# Mutating a minibinder against a Spiroplasma acetyltransferase

The target is an acetyltransferase from an unclassified Spiroplasma.

Target sequence: MKENKVTKKSFFRNSGEKKVLRITSENDVKSYLFYTDISNILFILENGINPVNNIRDLITTEYTVWSYLEHDESIGLEFDNSNRKNFWGWIEESEADIKSIAVIGIDPSTLSDITVYDWSYDDKSKTVAINEPIGVEAIQWIMVKEKAEFNAIKARVSILNLKIRIFLGDNGSIIES

Starting binder: SMTKAELDVLLKELEKTFFDLIAELDEMKKQGLDKSNEEFRAVFQEAVSVIAQIKETSRKILQ

Folding the sequences together gives this model.
Amino acid sequence: MKENKVTKKSFFRNSGEKKVLRITSENDVKSYLFYTDISNILFILENGINPVNNIRDLITTEYTVWSYLEHDESIGLEFDNSNRKNFWGWIEESEADIKSIAVIGIDPSTLSDITVYDWSYDDKSKTVAINEPIGVEAIQWIMVKEKAEFNAIKARVSILNLKIRIFLGDNGSIIES
Amino acid sequence: SMTKAELDVLLKELEKTFFDLIAELDEMKKQGLDKSNEEFRAVFQEAVSVIAQIKETSRKILQ
Repeated sequence: MKENKVTKKSFFRNSGEKKVLRITSENDVKSYLFYTDISNILFILENGINPVNNIRDLITTEYTVWSYLEHDESIGLEFDNSNRKNFWGWIEESEADIKSIAVIGIDPSTLSDITVYDWSYDDKSKTVAINEPIGVEAIQWIMVKEKAEFNAIKARVSILNLKIRIFLGDNGSIIES
Repeated sequence: SMTKAELDVLLKELEKTFFDLIAELDEMKKQGLDKSNEEFRAVFQEAVSVIAQIKETSRKILQ
């Protein structure tokens, strides 16, 4: 009798997730990105990420209302394009108030371990839809623009005994690694 | 004005309220209700109001 029958995960139940993980590996994606308003960070540290924390909801109040009322309760993540010194460049080109924006890096492996429902992928936008809340244990790092926010969030992470790295990003500069 | 400690207490109370409302909305969704239902809309708007208060409280703590 041998070992070896490594039980394969259900392909038919998680085919979207398998596709995303394959793309992740093929493109050496280190993190999935979640953009949010700074006012959501303390909530997220205690409770994880929910659809109401999405930055699009804060920038466009219509999206916030609609995400509650009738659309999926998905959480949109983007692939990290690996050019970390340009994180704020695209945000500065948007109509968003850049001082209020925070970026959260999600670990793909941990996300796979903790999620139950299949993932969806949009190749045009390079986004992943997660159809359930994301627990705080999947958070690798948080990047903020303002020093006061950086210091306050570092203190809170320490008090909560979390393993989350906090970065201060300043117009294409990244402090701390 | 409130102290940081008082803001932290308020934040936790607001978060508990929010999750209670989310649980209520989740139960309504399991029953097939959505925004066409008056009670669903009322609970949803209450959750939106609580989220706004959480965000305001959080901003005060982060300043």

All structures and binding effects here are model predictions, and experiments might show otherwise.

## R59→P

R59→P is expected to reduce affinity. In the starting binder, R59 on helix 2 forms a salt bridge with target D37 and rests against target S39. The mutant cannot be placed reliably, plausibly because proline removes the charge and strains the helix.

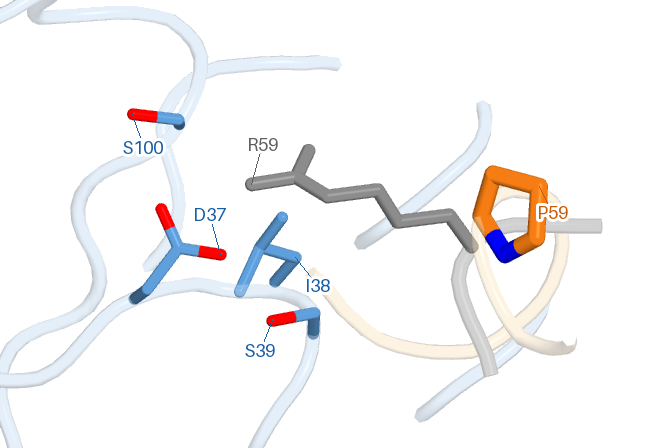
R59→P overlaid on the earlier pose near target D37 and S39, with the old side chain gray, the new one orange and target residues blue. Only one of the repeated predictions is pictured each time, with dashes for its possible hydrogen bonds; the text follows the consensus of the predictions, so the two can differ.

## F19→D/K55→I

The pair F19→D/K55→I is expected to reduce affinity sharply. Binder F19, on helix 1, lies against target F43 and N47, while K55, on helix 2, touches target S39. No dependable complex emerges. Putting a carboxylate beside an aromatic ring may be costly, but either mutation could be responsible.

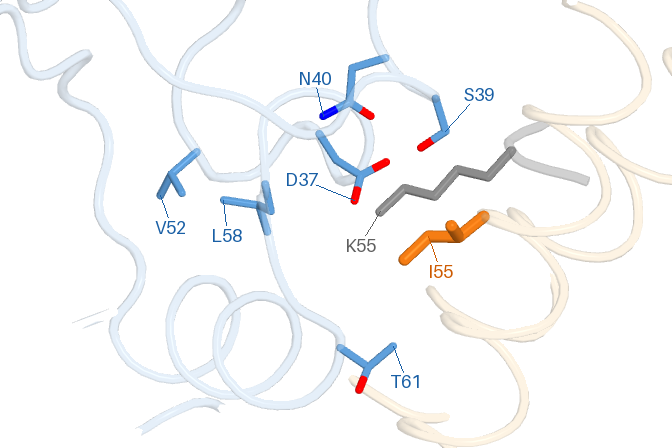
K55→I near target D37, S39 and N40.

## S58→Y

With S58→Y, affinity is expected to fall. Binder S58 sits against target S39 and hydrogen-bonds to its backbone. The mutant's binding mode is uncertain, and a tyrosine ring probably needs more room than this close approach allows.

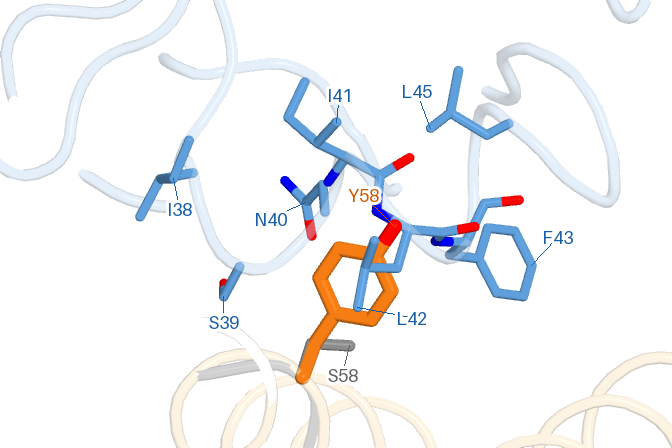
S58→Y overlaid on the earlier pose near target S39, L42 and F43.

## E15→A

E15→A is expected to leave affinity about the same. Binder E15 touches target F43 and hydrogen-bonds to target N47. Alanine keeps only the F43 contact, suggesting that the hydrogen bond adds little. The starting design remains the running best.

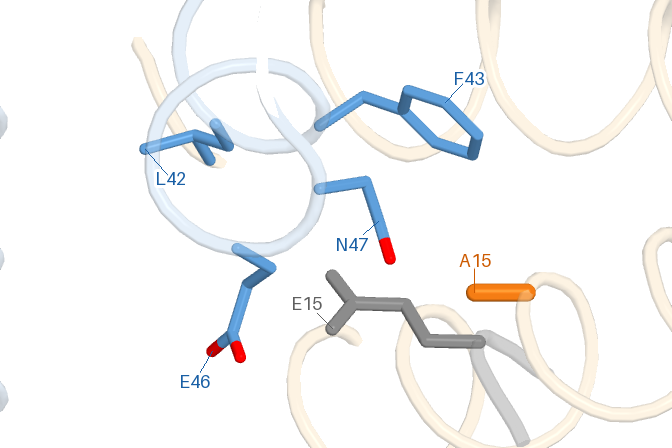
E15→A near target F43 and N47.

## I51→M

I51→M is expected to enhance affinity. Isoleucine at this helix 2 position makes no consistent contact, whereas methionine reaches target T61 and T64, probably because it is longer and more flexible. Binder F40 and V48 also gain contacts with target W66 and V65, respectively. This mutant becomes the running best.

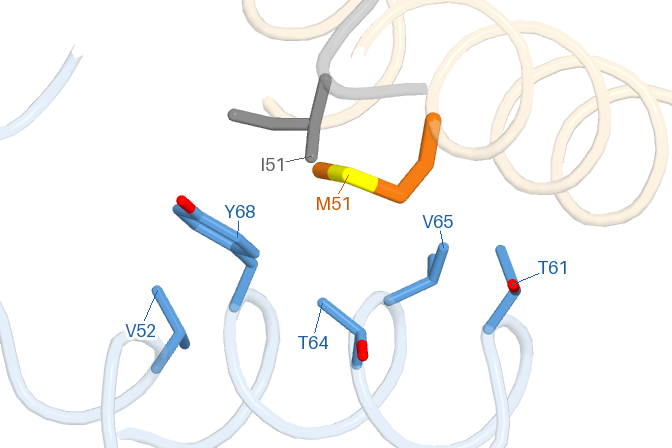
I51→M near target T61 and T64.

## L25→F/F44→N

Together, L25→F/F44→N are expected to enhance affinity. On helix 1, binder L25 touches target L69, and the larger phenylalanine covers target V65 as well. On helix 2, F44 lies against target E62, V65, W66 and L69, while asparagine only grazes the first three. Binder F18 loses target Y68, and V48 loses target T61 and E62.

The new ring may compensate for the one removed, but the contacts do not clearly explain the gain. Both mutations join the running best.

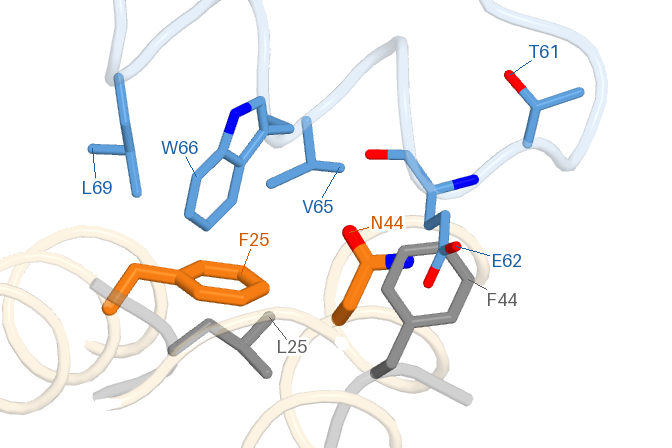
L25→F/F44→N near target V65, W66 and L69.

## F40→M/S58→D

A large drop in affinity is expected from F40→M/S58→D. In the running best, binder F40 touches target W66, and S58 touches target S39. The mutant finds no convincing placement. Losing an aromatic contact could matter, as could forcing a charge close to the target's backbone.

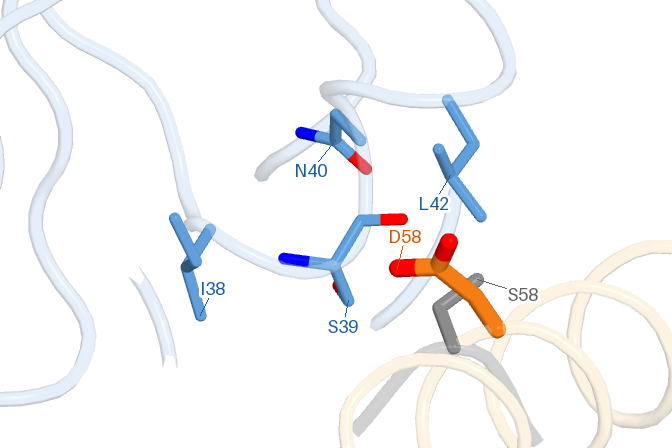
S58→D near target S39 and L42.

## E15→R/N44→E

E15→R/N44→E is expected to reduce affinity greatly. Binder R15 keeps the contact with target F43 and adds a salt bridge to target E46, while E44 loses even asparagine's light contacts.

The binder moves. Its M51 gains target T64, but L11, F18 and F19 lose target L42, F43 and N47, respectively. A new salt bridge apparently need not pay off when packing is lost around it.

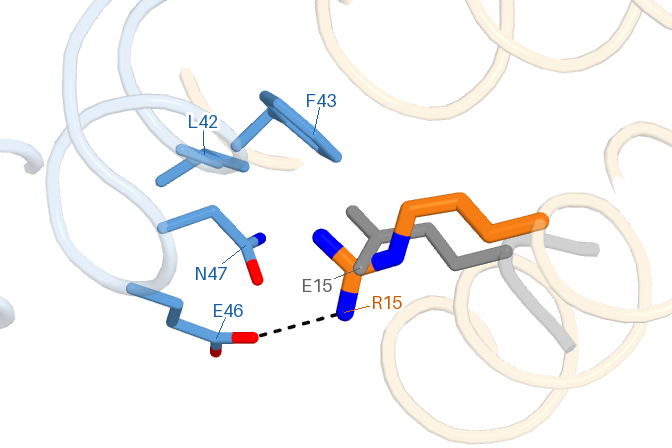
E15→R near target F43, E46 and N47.

## K55→H/R59→Q

Affinity is expected to decline with K55→H/R59→Q. Binder K55 touches target S39 and L58; histidine keeps S39 and trades L58 for a hydrogen bond to target N40. Binder Q59 stays against S39 but loses the salt bridge to target D37.

Binder N44 gains target L69, and binder S58 recovers its hydrogen bond to the S39 backbone. The lost charge pair may outweigh these gains, although the mutations are not separated.

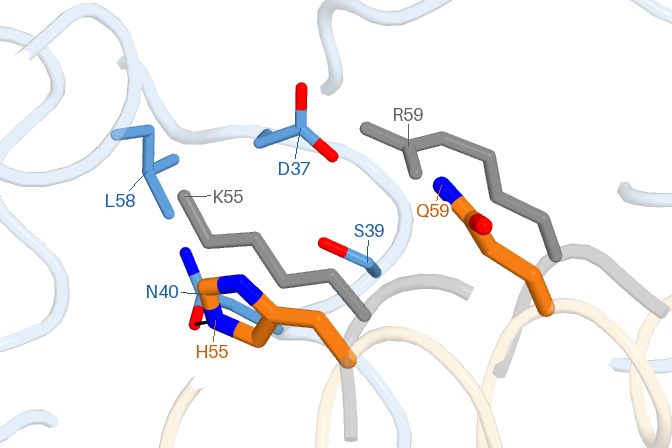
K55→H/R59→Q near target D37, S39, N40 and L58.

## F25→Y/R59→E

F25→Y/R59→E is expected to reduce affinity substantially, and the complex cannot be modelled reliably. Tyrosine adds a hydroxyl to the binder ring that lay against nonpolar target V65 and L69. Glutamate replaces the partner of target D37 with a like charge. Repulsion would fit the other results at position 59, though either mutation may contribute.

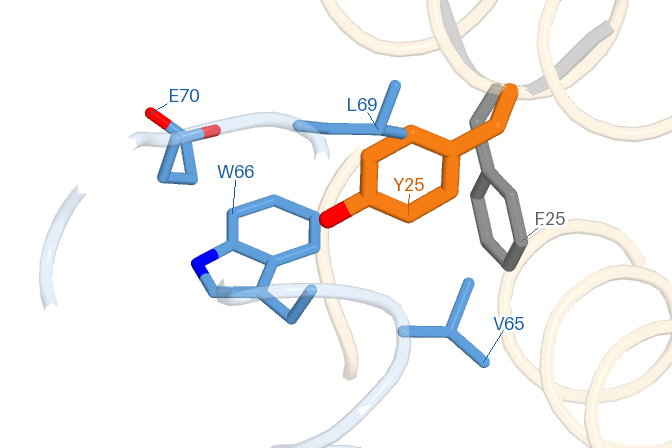
F25→Y overlaid on the earlier pose near target V65 and L69.

## F18→M/K55→L

For F18→M/K55→L, affinity is expected to fall steeply. Binder F18 meets target F43, and K55 meets target S39 and L58. The mutant has no trustworthy binding mode. It gives up both an aromatic ring and a hydrogen-bond donor, and their costs cannot be told apart.

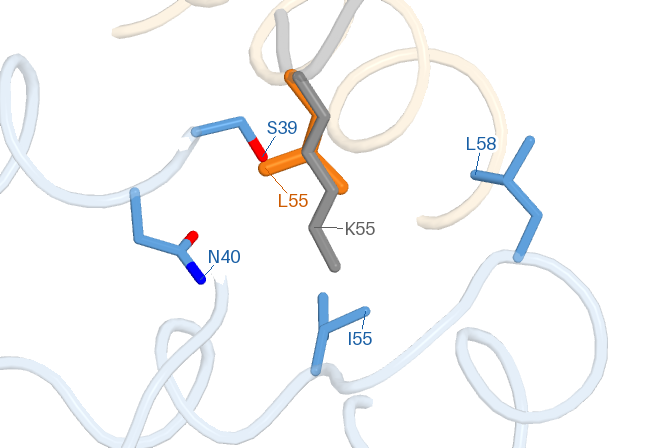
K55→L near target S39, N40 and L58.

## N44→L

N44→L is expected to reduce affinity. Binder N44 only brushes target E62, V65 and W66, whereas leucine settles against target L58 and I59. The binder shifts, and its I22 leaves target Y68. The new hydrophobic contacts may come at the price of a poorer overall fit.

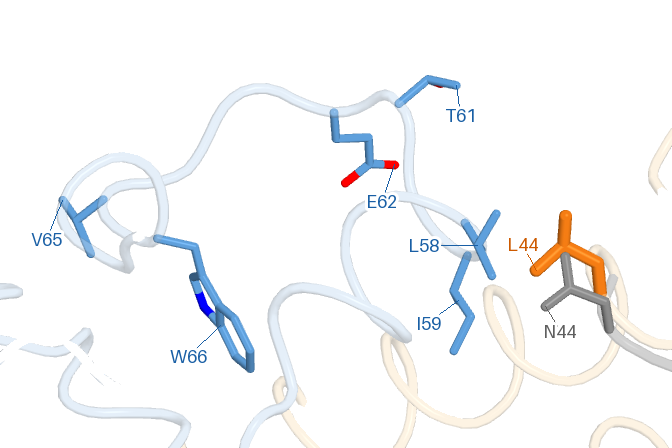
N44→L near target L58, I59 and E62.

## F18→Y/K55→R

The combination F18→Y/K55→R is expected to enhance affinity. Binder Y18 keeps the ring against target F43 and adds target V52. Binder R55 keeps target S39, releases target L58, and hydrogen-bonds to target N40 and the backbone of V52. Arginine's long reach and multiple donors seem suited to this polar patch.

As the binder repositions, its K29 forms a salt bridge with target E73, and I22 loses target Y68. Neither mutation can be credited alone, and both enter the running best.

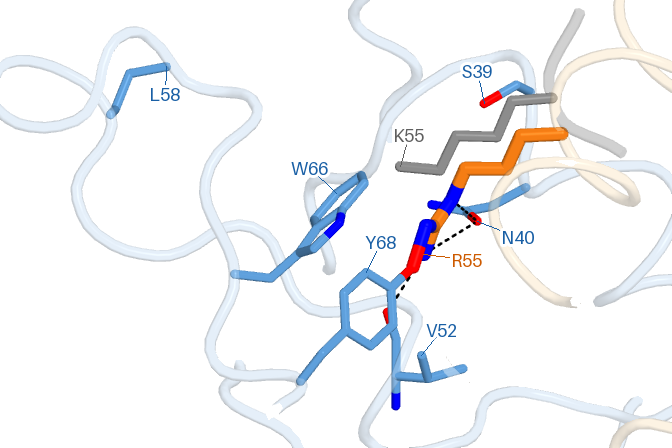
K55→R near target S39, N40 and V52.

## F19→R/R55→Y

F19→R/R55→Y is expected to reduce affinity severely, leaving the binder's position unresolved. It removes the binder ring beside target F43 and N47, along with the arginine that bonds to target N40 and V52. As with F19→D, a charge at position 19 is suspect, but position 55 again changes too.

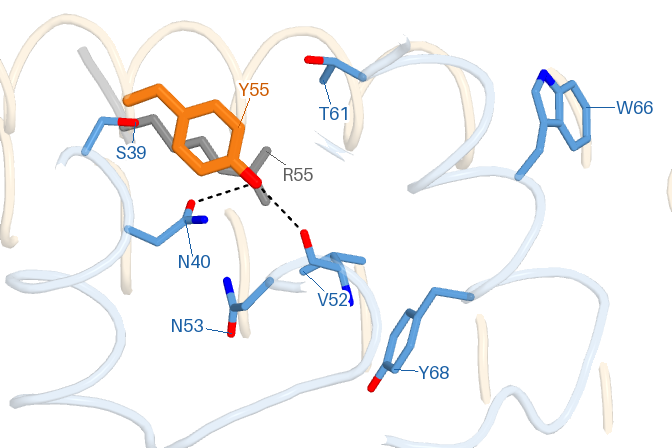
R55→Y near target S39, N40 and V52.

## M51→V

M51→V is expected to lower affinity. In the current pose, binder M51 touches target F43 and V52, and valine keeps only V52. Like the original isoleucine, this branched side chain seems to lack methionine's reach.

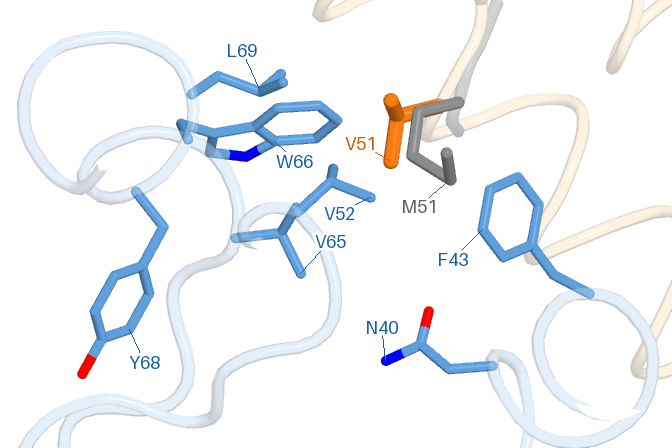
M51→V near target F43 and V52.

## S58→Y

Applied to the present running best, S58→Y is expected to reduce affinity markedly. The binder serine hydrogen-bonds to the backbone of target S39, and tyrosine again yields no reliable complex. Crowding remains the likely cause.

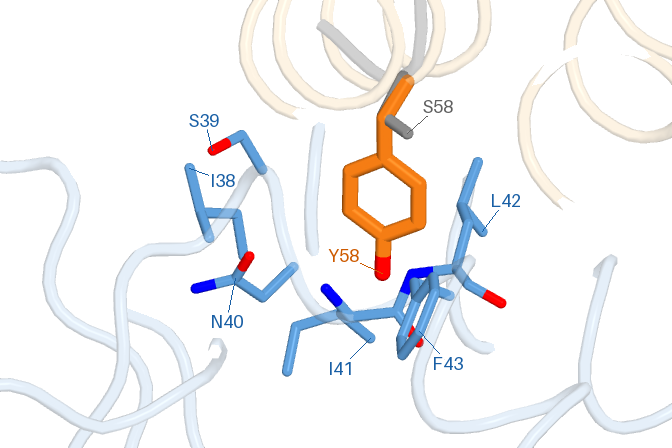
S58→Y overlaid on the earlier pose near target S39, L42 and F43.

## What the predictions favor

The best design overall carries F18→Y/L25→F/F44→N/I51→M/K55→R. Its interface is modelled with confidence, and it is expected to bind much more strongly than the starting design.

Final binder: SMTKAELDVLLKELEKTYFDLIAEFDEMKKQGLDKSNEEFRAVNQEAVSVMAQIRETSRKILQ

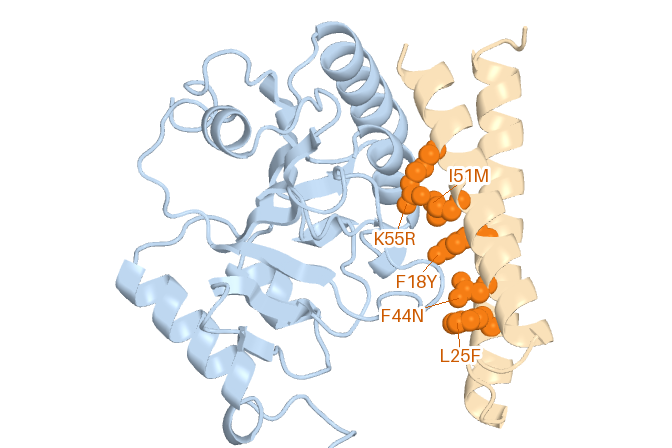
The final complex, with the target pale blue, the binder pale orange and the mutated side chains as orange spheres.

The predictions favor a hydrophobic center around target F43, supplied by aromatic rings at binder positions 18 and 19, a flexible methionine at 51 and isoleucine at 54. Binder L11, I61 and L62 cover neighboring target L42, though they are never mutated here.

Around target S39, the favored binder residues are a small serine at 58, an arginine at 55 that reaches target N40 and V52, and an arginine at 59 that pairs with target D37. Further salt bridges join binder D8, K12 and K29 to target R156, E46 and E73, respectively. Position 15 tolerates alanine. F25 and N44 are favored as a pair, although F25 makes no steady contact in the final model.

The single mutants argue against tyrosine at binder position 58, proline at 59, valine at 51 and leucine at 44. With less certainty, the paired mutants argue against a charge at 19, an acid at 58 or 59, and an aliphatic or aromatic residue at 55.